# Mutations at the Interface of a Nanobody and a DUF7739 Protein

The target was a DUF7739 domain-containing protein from Streptomyces, possibly a single domain of it. The site comprised a helical surface running from Asp66 to Arg94 and a neighbouring stretch around Leu16.

Target sequence: MSSWSISHGTSEGGRLHCAYGSTAVLARHLAHVLSAADWRSIKWVFDRPRGAPFAVADTAASRIADVLYRACGHELMPEVWAVMAYDLAVTADRAAGSREPWTWT

Starting nanobody: QVQLQESGGGLVQAGGSLRLSCAASGSTFSDYNYGWYRQAPGKEREFVAAISSGGITIYADSVKGRFTISRDNAKNTVYLQMNSLKPEDTAVYYCAVGVFISSGGTYWGQGTQVTVSS

Co-folded model of the target and the binder:
């Protein structure tokens, strides 16, 4: 397996596919543009072992989405990574709105 | 499910301005993220701008500083204000909802033509 499949719970439509290498690069850009506190609050998601599925509670997903949205609007965030952060935030936001777990599998 | 209707397209001279509107109908407009995309003849559809339910915006580099996306939850409407228009902005502009920018939208409007003359 070379990628994460990310959704807002049990929905089969709208899954986001992110290569493991791409999430690693995104994490470096997030660390660069976010405040130390904001990065610390979401870093644990990007530290998860490749190929080891996990779930994030809907309330935590809501907070992570807010942080990702802030990062994607940062002036120093390159477009390709801003787009990826935004798409990722959308999945977390949808999970929170549906009151379902945000899942990486 | 959301239905989308774009309007406000037309012919405008280079350097001019145009405001596109996207009227959304459906049960929970304020809960959705919206985007604008465009497609020129012979080209793939490309991302222009997006706005989250909380008002967070993102722009393609080619339009940053010239275009502004906004939403009015009371009117269930998304807008694209286009300033300093260039001939290369000529395209059909589409509103979309429930989209991943990287993979395109789930639901799209019919599109509105924008033509920028020199």
């Amino acid at each position: 397996m070379s990628s994460w499949s990310i959704s807002h719970g049990t929905s089969e439509g709208g899954r986001l596919h992110c290569a493991y290498g791409s999430t690693a690069v995104l994490a470096r850009h997030l660390a660069h543009v976010l405040s130390a506190a904001d990065w610390r609050s979401i870093k644990w998601v990007f530290d998860r072992p490749r190929g080891a599925p996990f779930a994030v509670a809907d309330t935590a997903a809501s907070r992570i989405a807010d942080v990702l949205y802030r990062a994607c609007g940062h002036e120093l965030m390159p477009e390709v990574w801003a787009v990826m952060a935004y798409d990722l935030a959308v999945t977390a936001d949808r999970a929170a709105g549906s009151r379902e777990p945000w899942t990486w599998t | 499910q959301v239905q989308l209707q774009e309007s406000g397209g037309g012919l405008v001279q280079a350097g001019g301005s145009l405001r596109l509107s996207c009227a959304a109908s459906g049960s929970t407009f304020s809960d959705y993220n919206y985007g604008w995309y465009r497609q020129a003849p012979g080209k793939e559809r490309e991302f222009v701008a997006a706005i989250s339910s909380g008002g967070i915006t993102i722009y393609a580099d080619s339009v940053k500083g010239r275009f502004t996306i906004s939403r009015d939850n009371a009117k269930n409407t998304v807008y694209l204000q286009m300033n300093s228009l260039k001939p290369e902005d000529t395209a059909v502009y589409y509103c979309a909802v429930g989209v991943f920018i990287s993979s395109g939208g789930t639901y799209w409007g019919q599109g509105t033509q924008v033509t920028v003359s020199s």

Structures and outcomes alike came from computational prediction, and none was measured. Residues are numbered sequentially along each chain, without an antibody numbering scheme. All mutations were in the nanobody's binding loops (CDRs), and each variant was compared with the baseline, the best design up to that point.

## 1. Positions 56 and 58

With valine in place of Ile56 and lysine in place of Ile58, the predicted verdict was severe impairment. The nanobody changed pose, and CDR2 position 56 moved from the target's Tyr69 to Tyr86 and Asp87. Ile58 had rested on the target's Ala82, Val83 and Tyr86, a largely nonpolar patch that lysine only grazed, perhaps because of its charge.

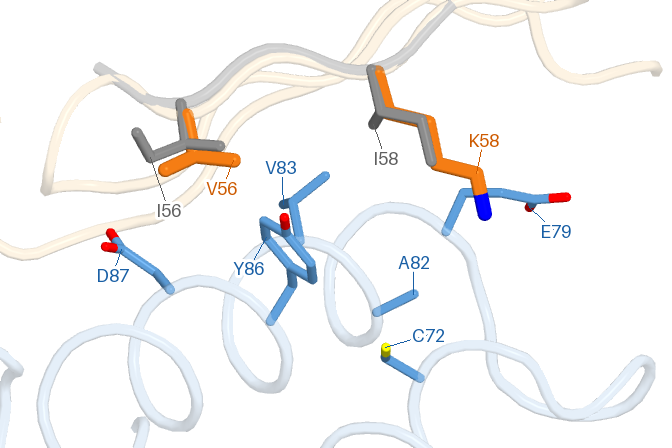
Valine 56 and lysine 58 (orange) and the superposed old side chains (gray), with target residues including Val83 and Tyr86 (blue). The close-ups each come from a single predicted structure, whose polar contacts are dashed; the text follows the consensus of the predictions, so the two can differ.

## 2. Positions 100 and 101

The variant with aspartate in place of Phe100 and tryptophan in place of Ile101 was predicted to be a far weaker binder. No reliable pose emerged. In CDR3, Phe100 had lain against the target's Leu16, Asp87, Val90 and Thr91, and Ile101 against Val83 and Tyr86. Either added charge or added bulk could have disrupted this packing.

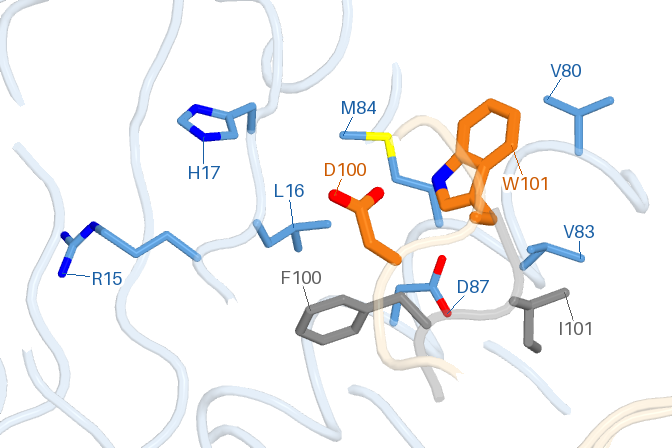
Aspartate 100 and tryptophan 101 with the target's Leu16, Val83 and Asp87.

## 3. Positions 33 and 100

With alanine in place of Asn33 and methionine in place of Phe100, predicted affinity fell sharply. The complex could not be modelled with confidence. Asn33, in CDR1, had only brushed the target's Tyr86 and Val90, so losing the aromatic ring was the likelier cause, though this was not isolated.

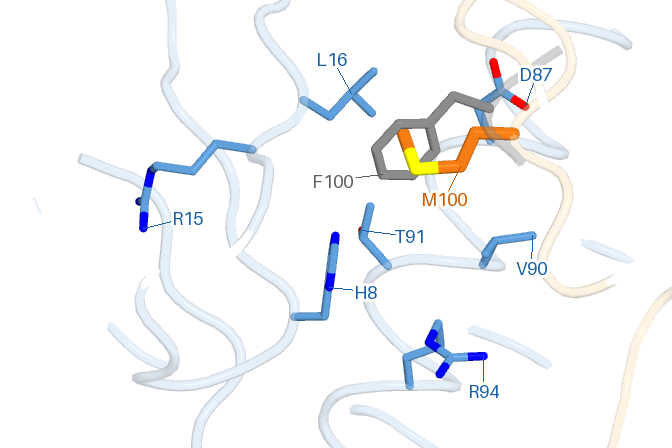
Methionine 100 with the target's Leu16, Val90 and Thr91.

## 4. Position 100

Carrying only aspartate in place of Phe100, the nanobody was expected to attach far less firmly. Its placement became uncertain. A short carboxylate presumably could not replace the ring's packing and would be repelled by the target's Asp87.

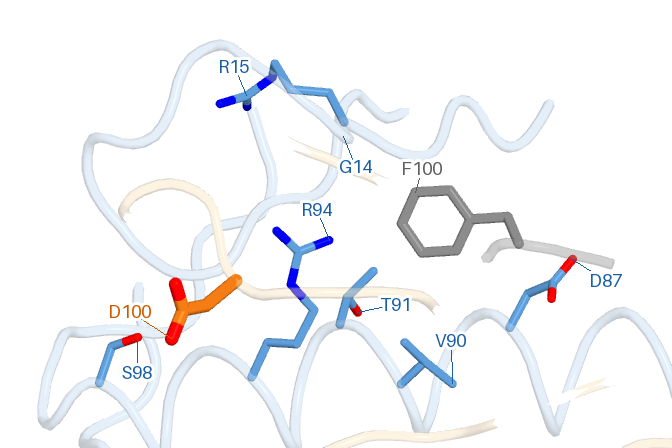
Aspartate 100, laid onto the earlier pose, with the target's Asp87 and Val90.

## 5. Position 100

Arginine in place of Phe100 greatly loosened predicted binding. No dependable pose was found, although arginine might have paired with the target's Asp87. With both charges disfavoured, the surface around the target's Leu16 and Val90 appeared to need nonpolar contact.

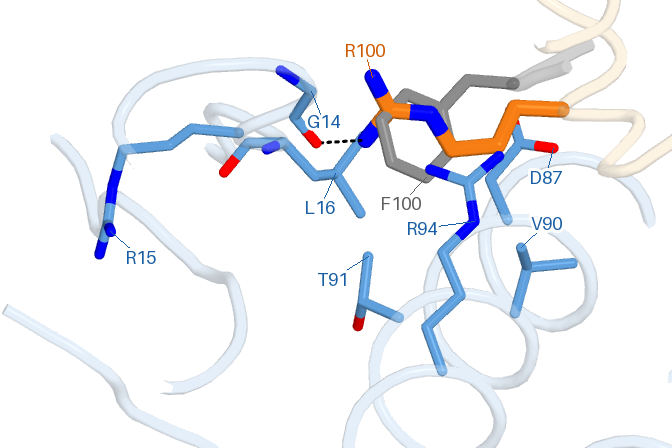
Arginine 100 with the target's Leu16, Asp87 and Val90.

## 6. Positions 52 and 102

Modelling proline in place of Ser52 and isoleucine in place of Ser102 suggested much poorer binding. The pose was unresolved. Ser52 had touched the target's Tyr69 and made a backbone hydrogen bond to Tyr86, which proline might distort. Ser102 had bonded to the target's Asp87 through both backbone and hydroxyl, and isoleucine has no hydroxyl.

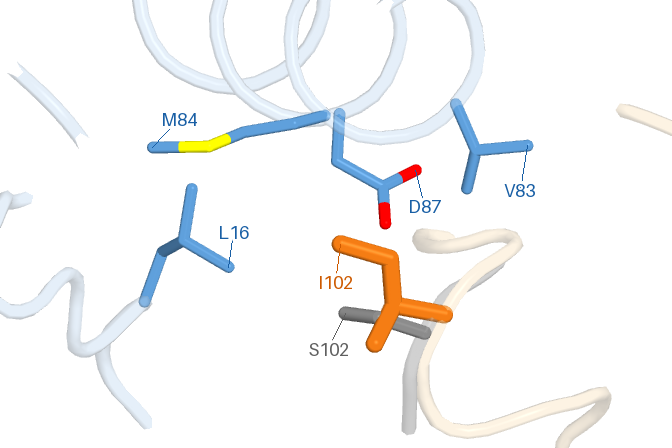
Isoleucine 102 with the target's Leu16 and Asp87.

## 7. Position 102

With glycine in place of Ser102, the predicted verdict was impairment. The backbone bond to the target's Asp87 survived, but the side-chain bond disappeared, implying that the hydroxyl mattered. The nanobody's Asp61 and Phe100 also lost packing against the target's Glu79 and Val90, respectively.

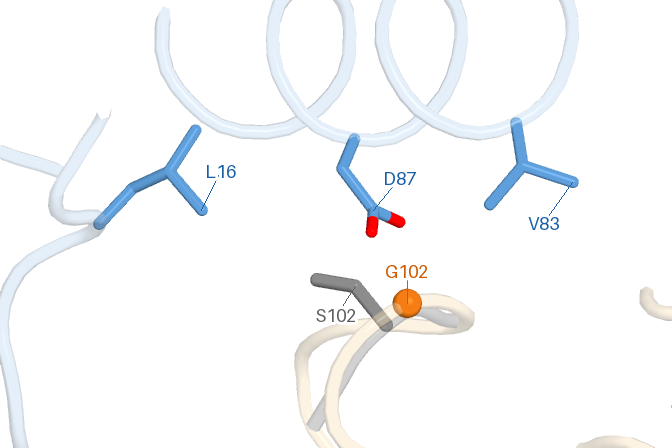
Glycine 102 with the target's Leu16, Val83 and Asp87.

## 8. Positions 33 and 52

The variant with arginine in place of both Asn33 and Ser52 was a much weaker binder in the model. It had no credible pose. Both original residues were small and lay by the target's Tyr86, where two long, charged chains may not have fitted.

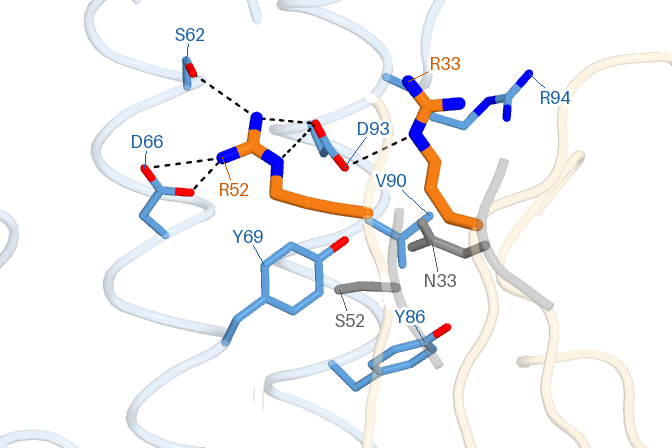
Arginines 33 and 52 with the target's Tyr69, Tyr86 and Val90.

## 9. Positions 50 and 101

With tyrosine in place of Ala50 and threonine in place of Ile101, computed affinity dropped steeply. The nanobody could not be placed reliably. Tyrosine may have crowded the target's Tyr86, which Ala50 in CDR2 had just reached, while threonine offered less nonpolar surface to the target's Val83 and Tyr86.

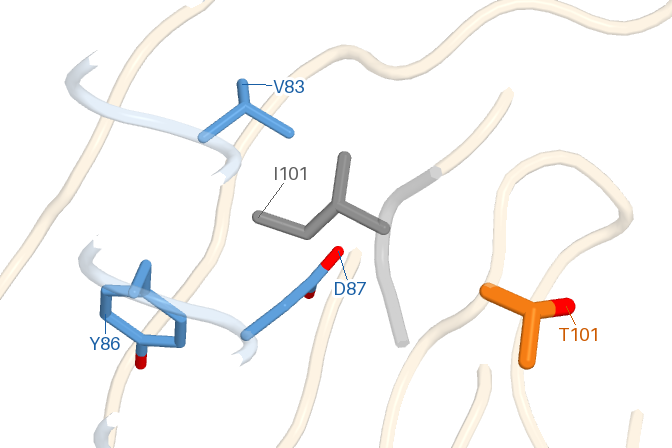
Threonine 101, laid onto the earlier pose, with the target's Val83, Tyr86 and Asp87.

## 10. Position 100

Carrying tryptophan in place of Phe100, the nanobody was predicted to attach more firmly. The larger ring kept all of phenylalanine's partners, reached the target's Gly14 and Arg15, and hydrogen-bonded to the Arg15 backbone. Broader aromatic packing and the indole NH plausibly explained the gain. This variant became the baseline.

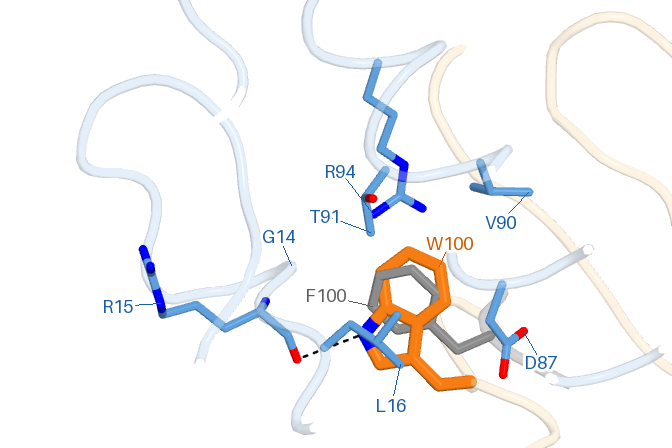
Tryptophan 100 with the target's Gly14, Arg15, Leu16 and Asp87.

## 11. Position 103

Proline in place of Ser103 greatly loosened modelled binding. No trustworthy pose remained. Serine had only skimmed the target's Leu16, His17 and Asp87, so lost contacts explained little; proline may instead have distorted CDR3.

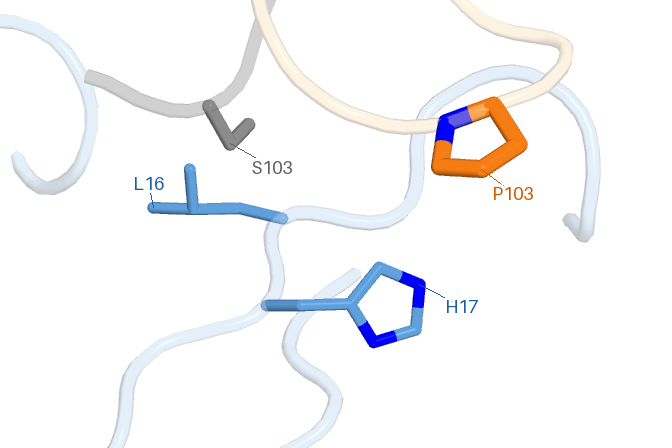
Proline 103, laid onto the earlier pose, with the target's Leu16 and His17.

## 12. Positions 33 and 58

Modelling aspartate in place of Asn33 and methionine in place of Ile58 suggested poorer binding. Aspartate gained a salt bridge to the target's Arg94, and methionine kept isoleucine's partners. The nanobody's framework residue Phe47 lost contact with the target's Val83, but the contacts did not clearly explain the decline.

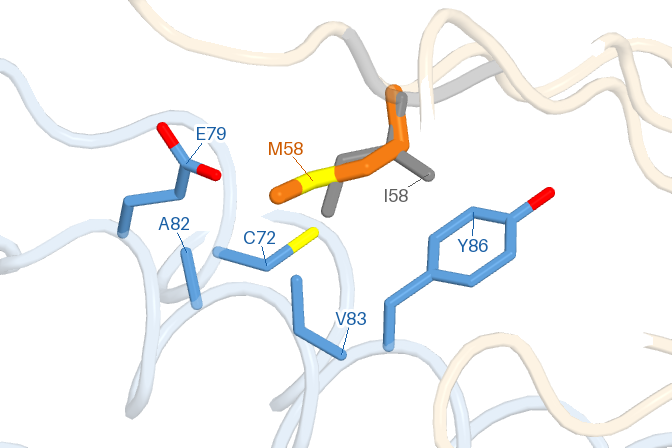
Methionine 58 with the target's Ala82, Val83 and Tyr86.

## 13. Positions 52 and 58

With aspartate in place of Ser52 and valine in place of Ile58, the predicted verdict was severe impairment. The pose was indeterminate. Aspartate may have buried a charge beside the target's Tyr86, or the shorter valine may have underfilled the patch at the target's Ala82 and Val83.

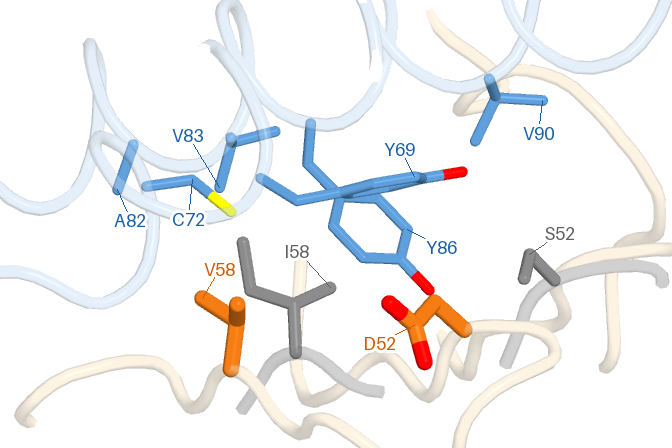
Aspartate 52 and valine 58 with the target's Tyr69, Val83 and Tyr86.

## 14. Positions 54 and 99

The variant with arginine in place of Gly54 and leucine in place of Val99 was predicted to be the stronger binder. Neither old residue had made steady contact. Arginine, in CDR2, formed salt bridges with the target's Asp66 and Asp93, while leucine, in CDR3, met the target's His8 and Arg94. Either extension could have contributed, and both entered the baseline.

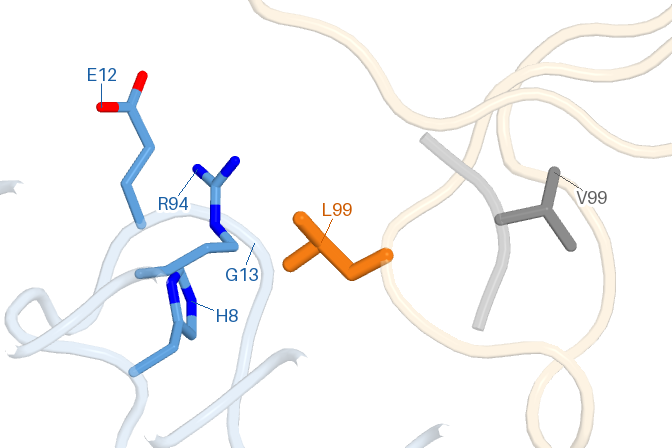
Leucine 99, with the old binder laid onto the new pose, and the target's His8 and Arg94.

## 15. Positions 50 and 102

With leucine in place of both Ala50 and Ser102, predicted affinity decreased greatly. No convincing complex formed. Ala50 now sat against the target's Tyr86, probably leaving little room, and Leu102 could not supply serine's side-chain bond to the target's Asp87.

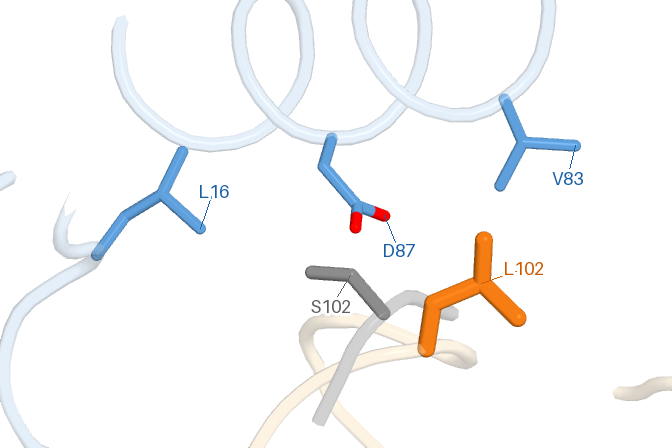
Leucine 102 with the target's Leu16, Val83 and Asp87.

## 16. Positions 52 and 58

Carrying asparagine in place of Ser52 and leucine in place of Ile58, the nanobody was expected to attach more firmly. Asparagine kept serine's contacts with the target's Tyr86 and added a hydrogen bond to Tyr69. Leucine retained isoleucine's partners and reached the target's Cys72. Both modest, uncharged changes seemed to refine the fit, and the pair was carried forward.

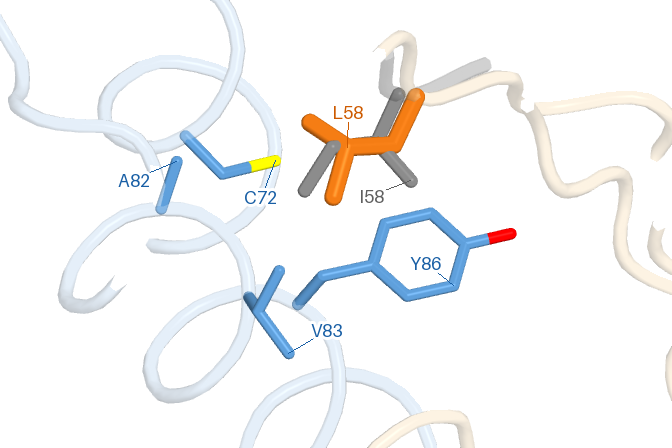
Leucine 58 with the target's Cys72, Ala82, Val83 and Tyr86.

## 17. Positions 54 and 101

Tyrosine in place of Arg54, together with threonine in place of Ile101, greatly loosened predicted binding. Tyrosine still touched the target's Asp93 but could form neither salt bridge. Threonine left the target's Tyr86 and gained a hydrogen bond to Asp87, while the nanobody's Ser102 lost both of its bonds to that residue. Either set of losses could have been responsible.

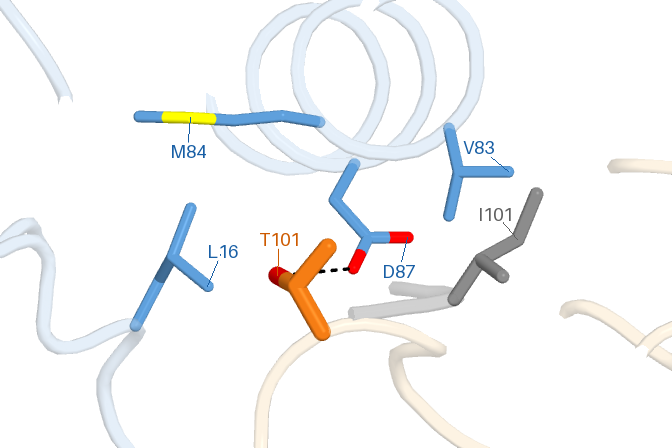
Threonine 101, with the old binder laid onto the new pose, and the target's Val83, Met84 and Asp87.

## 18. Positions 58 and 99

Modelling phenylalanine in place of Leu58 and valine in place of Leu99 suggested much poorer binding. Phenylalanine kept leucine's partners, but the nanobody's Phe47 and Asn52 lost packing against the target's Val83 and Tyr86, possibly through crowding. Valine lost the contact that Leu99 by then made with the target's Gly13. Some contacts were gained elsewhere, leaving the size of the decline only partly explained.

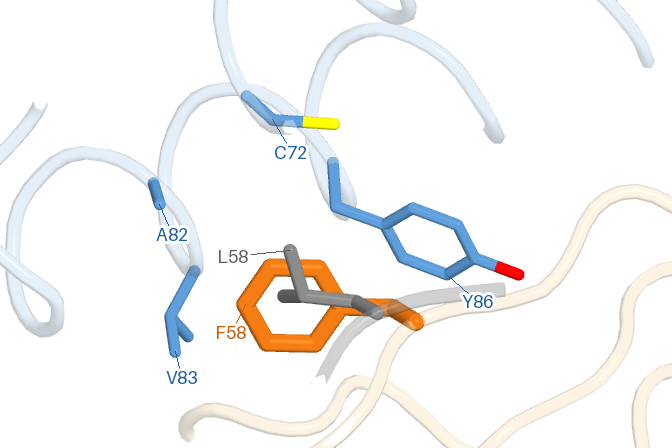
Phenylalanine 58 with the target's Cys72, Ala82, Val83 and Tyr86.

## 19. Positions 33 and 101

With tyrosine in place of Asn33 and arginine in place of Ile101, the predicted verdict was impairment. Tyrosine made fuller contact with the target's Val90, but arginine gave up isoleucine's packing on Val83 and Tyr86 and its backbone bond to Asp87. The nanobody's Trp100 and Ser102 also lost contacts, suggesting that CDR3 had been unsettled.

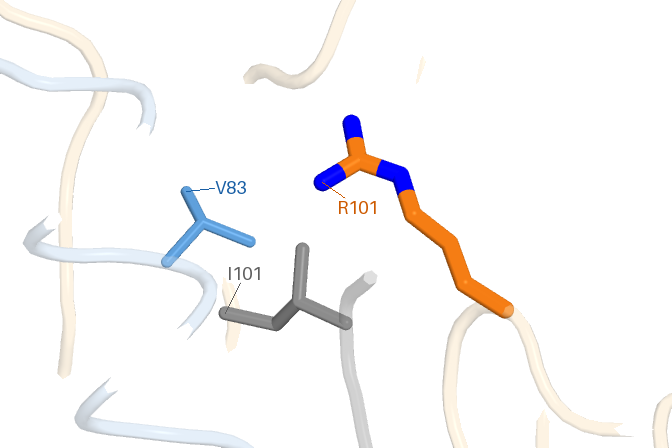
Arginine 101, with the old binder laid onto the new pose, and the target's Val83.

## What the predictions favoured

The best design, from trial 16, carried Asn52, Arg54, Leu58, Leu99 and Trp100. It was predicted to bind far better than the starting nanobody, with a confidently modelled interface.

Final sequence: QVQLQESGGGLVQAGGSLRLSCAASGSTFSDYNYGWYRQAPGKEREFVAAINSRGITLYADSVKGRFTISRDNAKNTVYLQMNSLKPEDTAVYYCAVGLWISSGGTYWGQGTQVTVSS

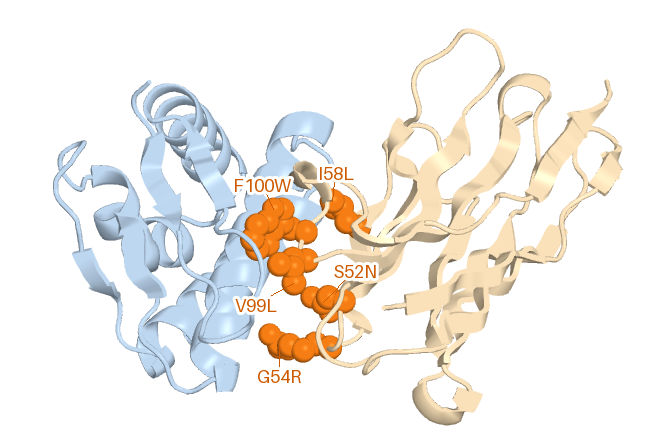
The final complex, with the target pale blue, the nanobody pale orange and the changed side chains as orange spheres.

In CDR3, the predictions favoured a large aromatic at position 100 against the target's Gly14 to Leu16, and a serine hydroxyl at 102 for the target's Asp87. Single mutations supported both preferences.

The other preferences rested on paired mutations and were less certain. Medium aliphatic side chains suited positions 58 and 101, over the target's Val83 and Tyr86, and position 99, near its Gly13. A small, neutral, polar residue suited 52, beside the target's Tyr69, and arginine at 54 complemented the target's Asp66 and Asp93.

The predictions argued against either charge at 100, loss of the hydroxyl at 102 and proline at 103, and more tentatively against bulk at 50 or charge at 52, 58 and 101.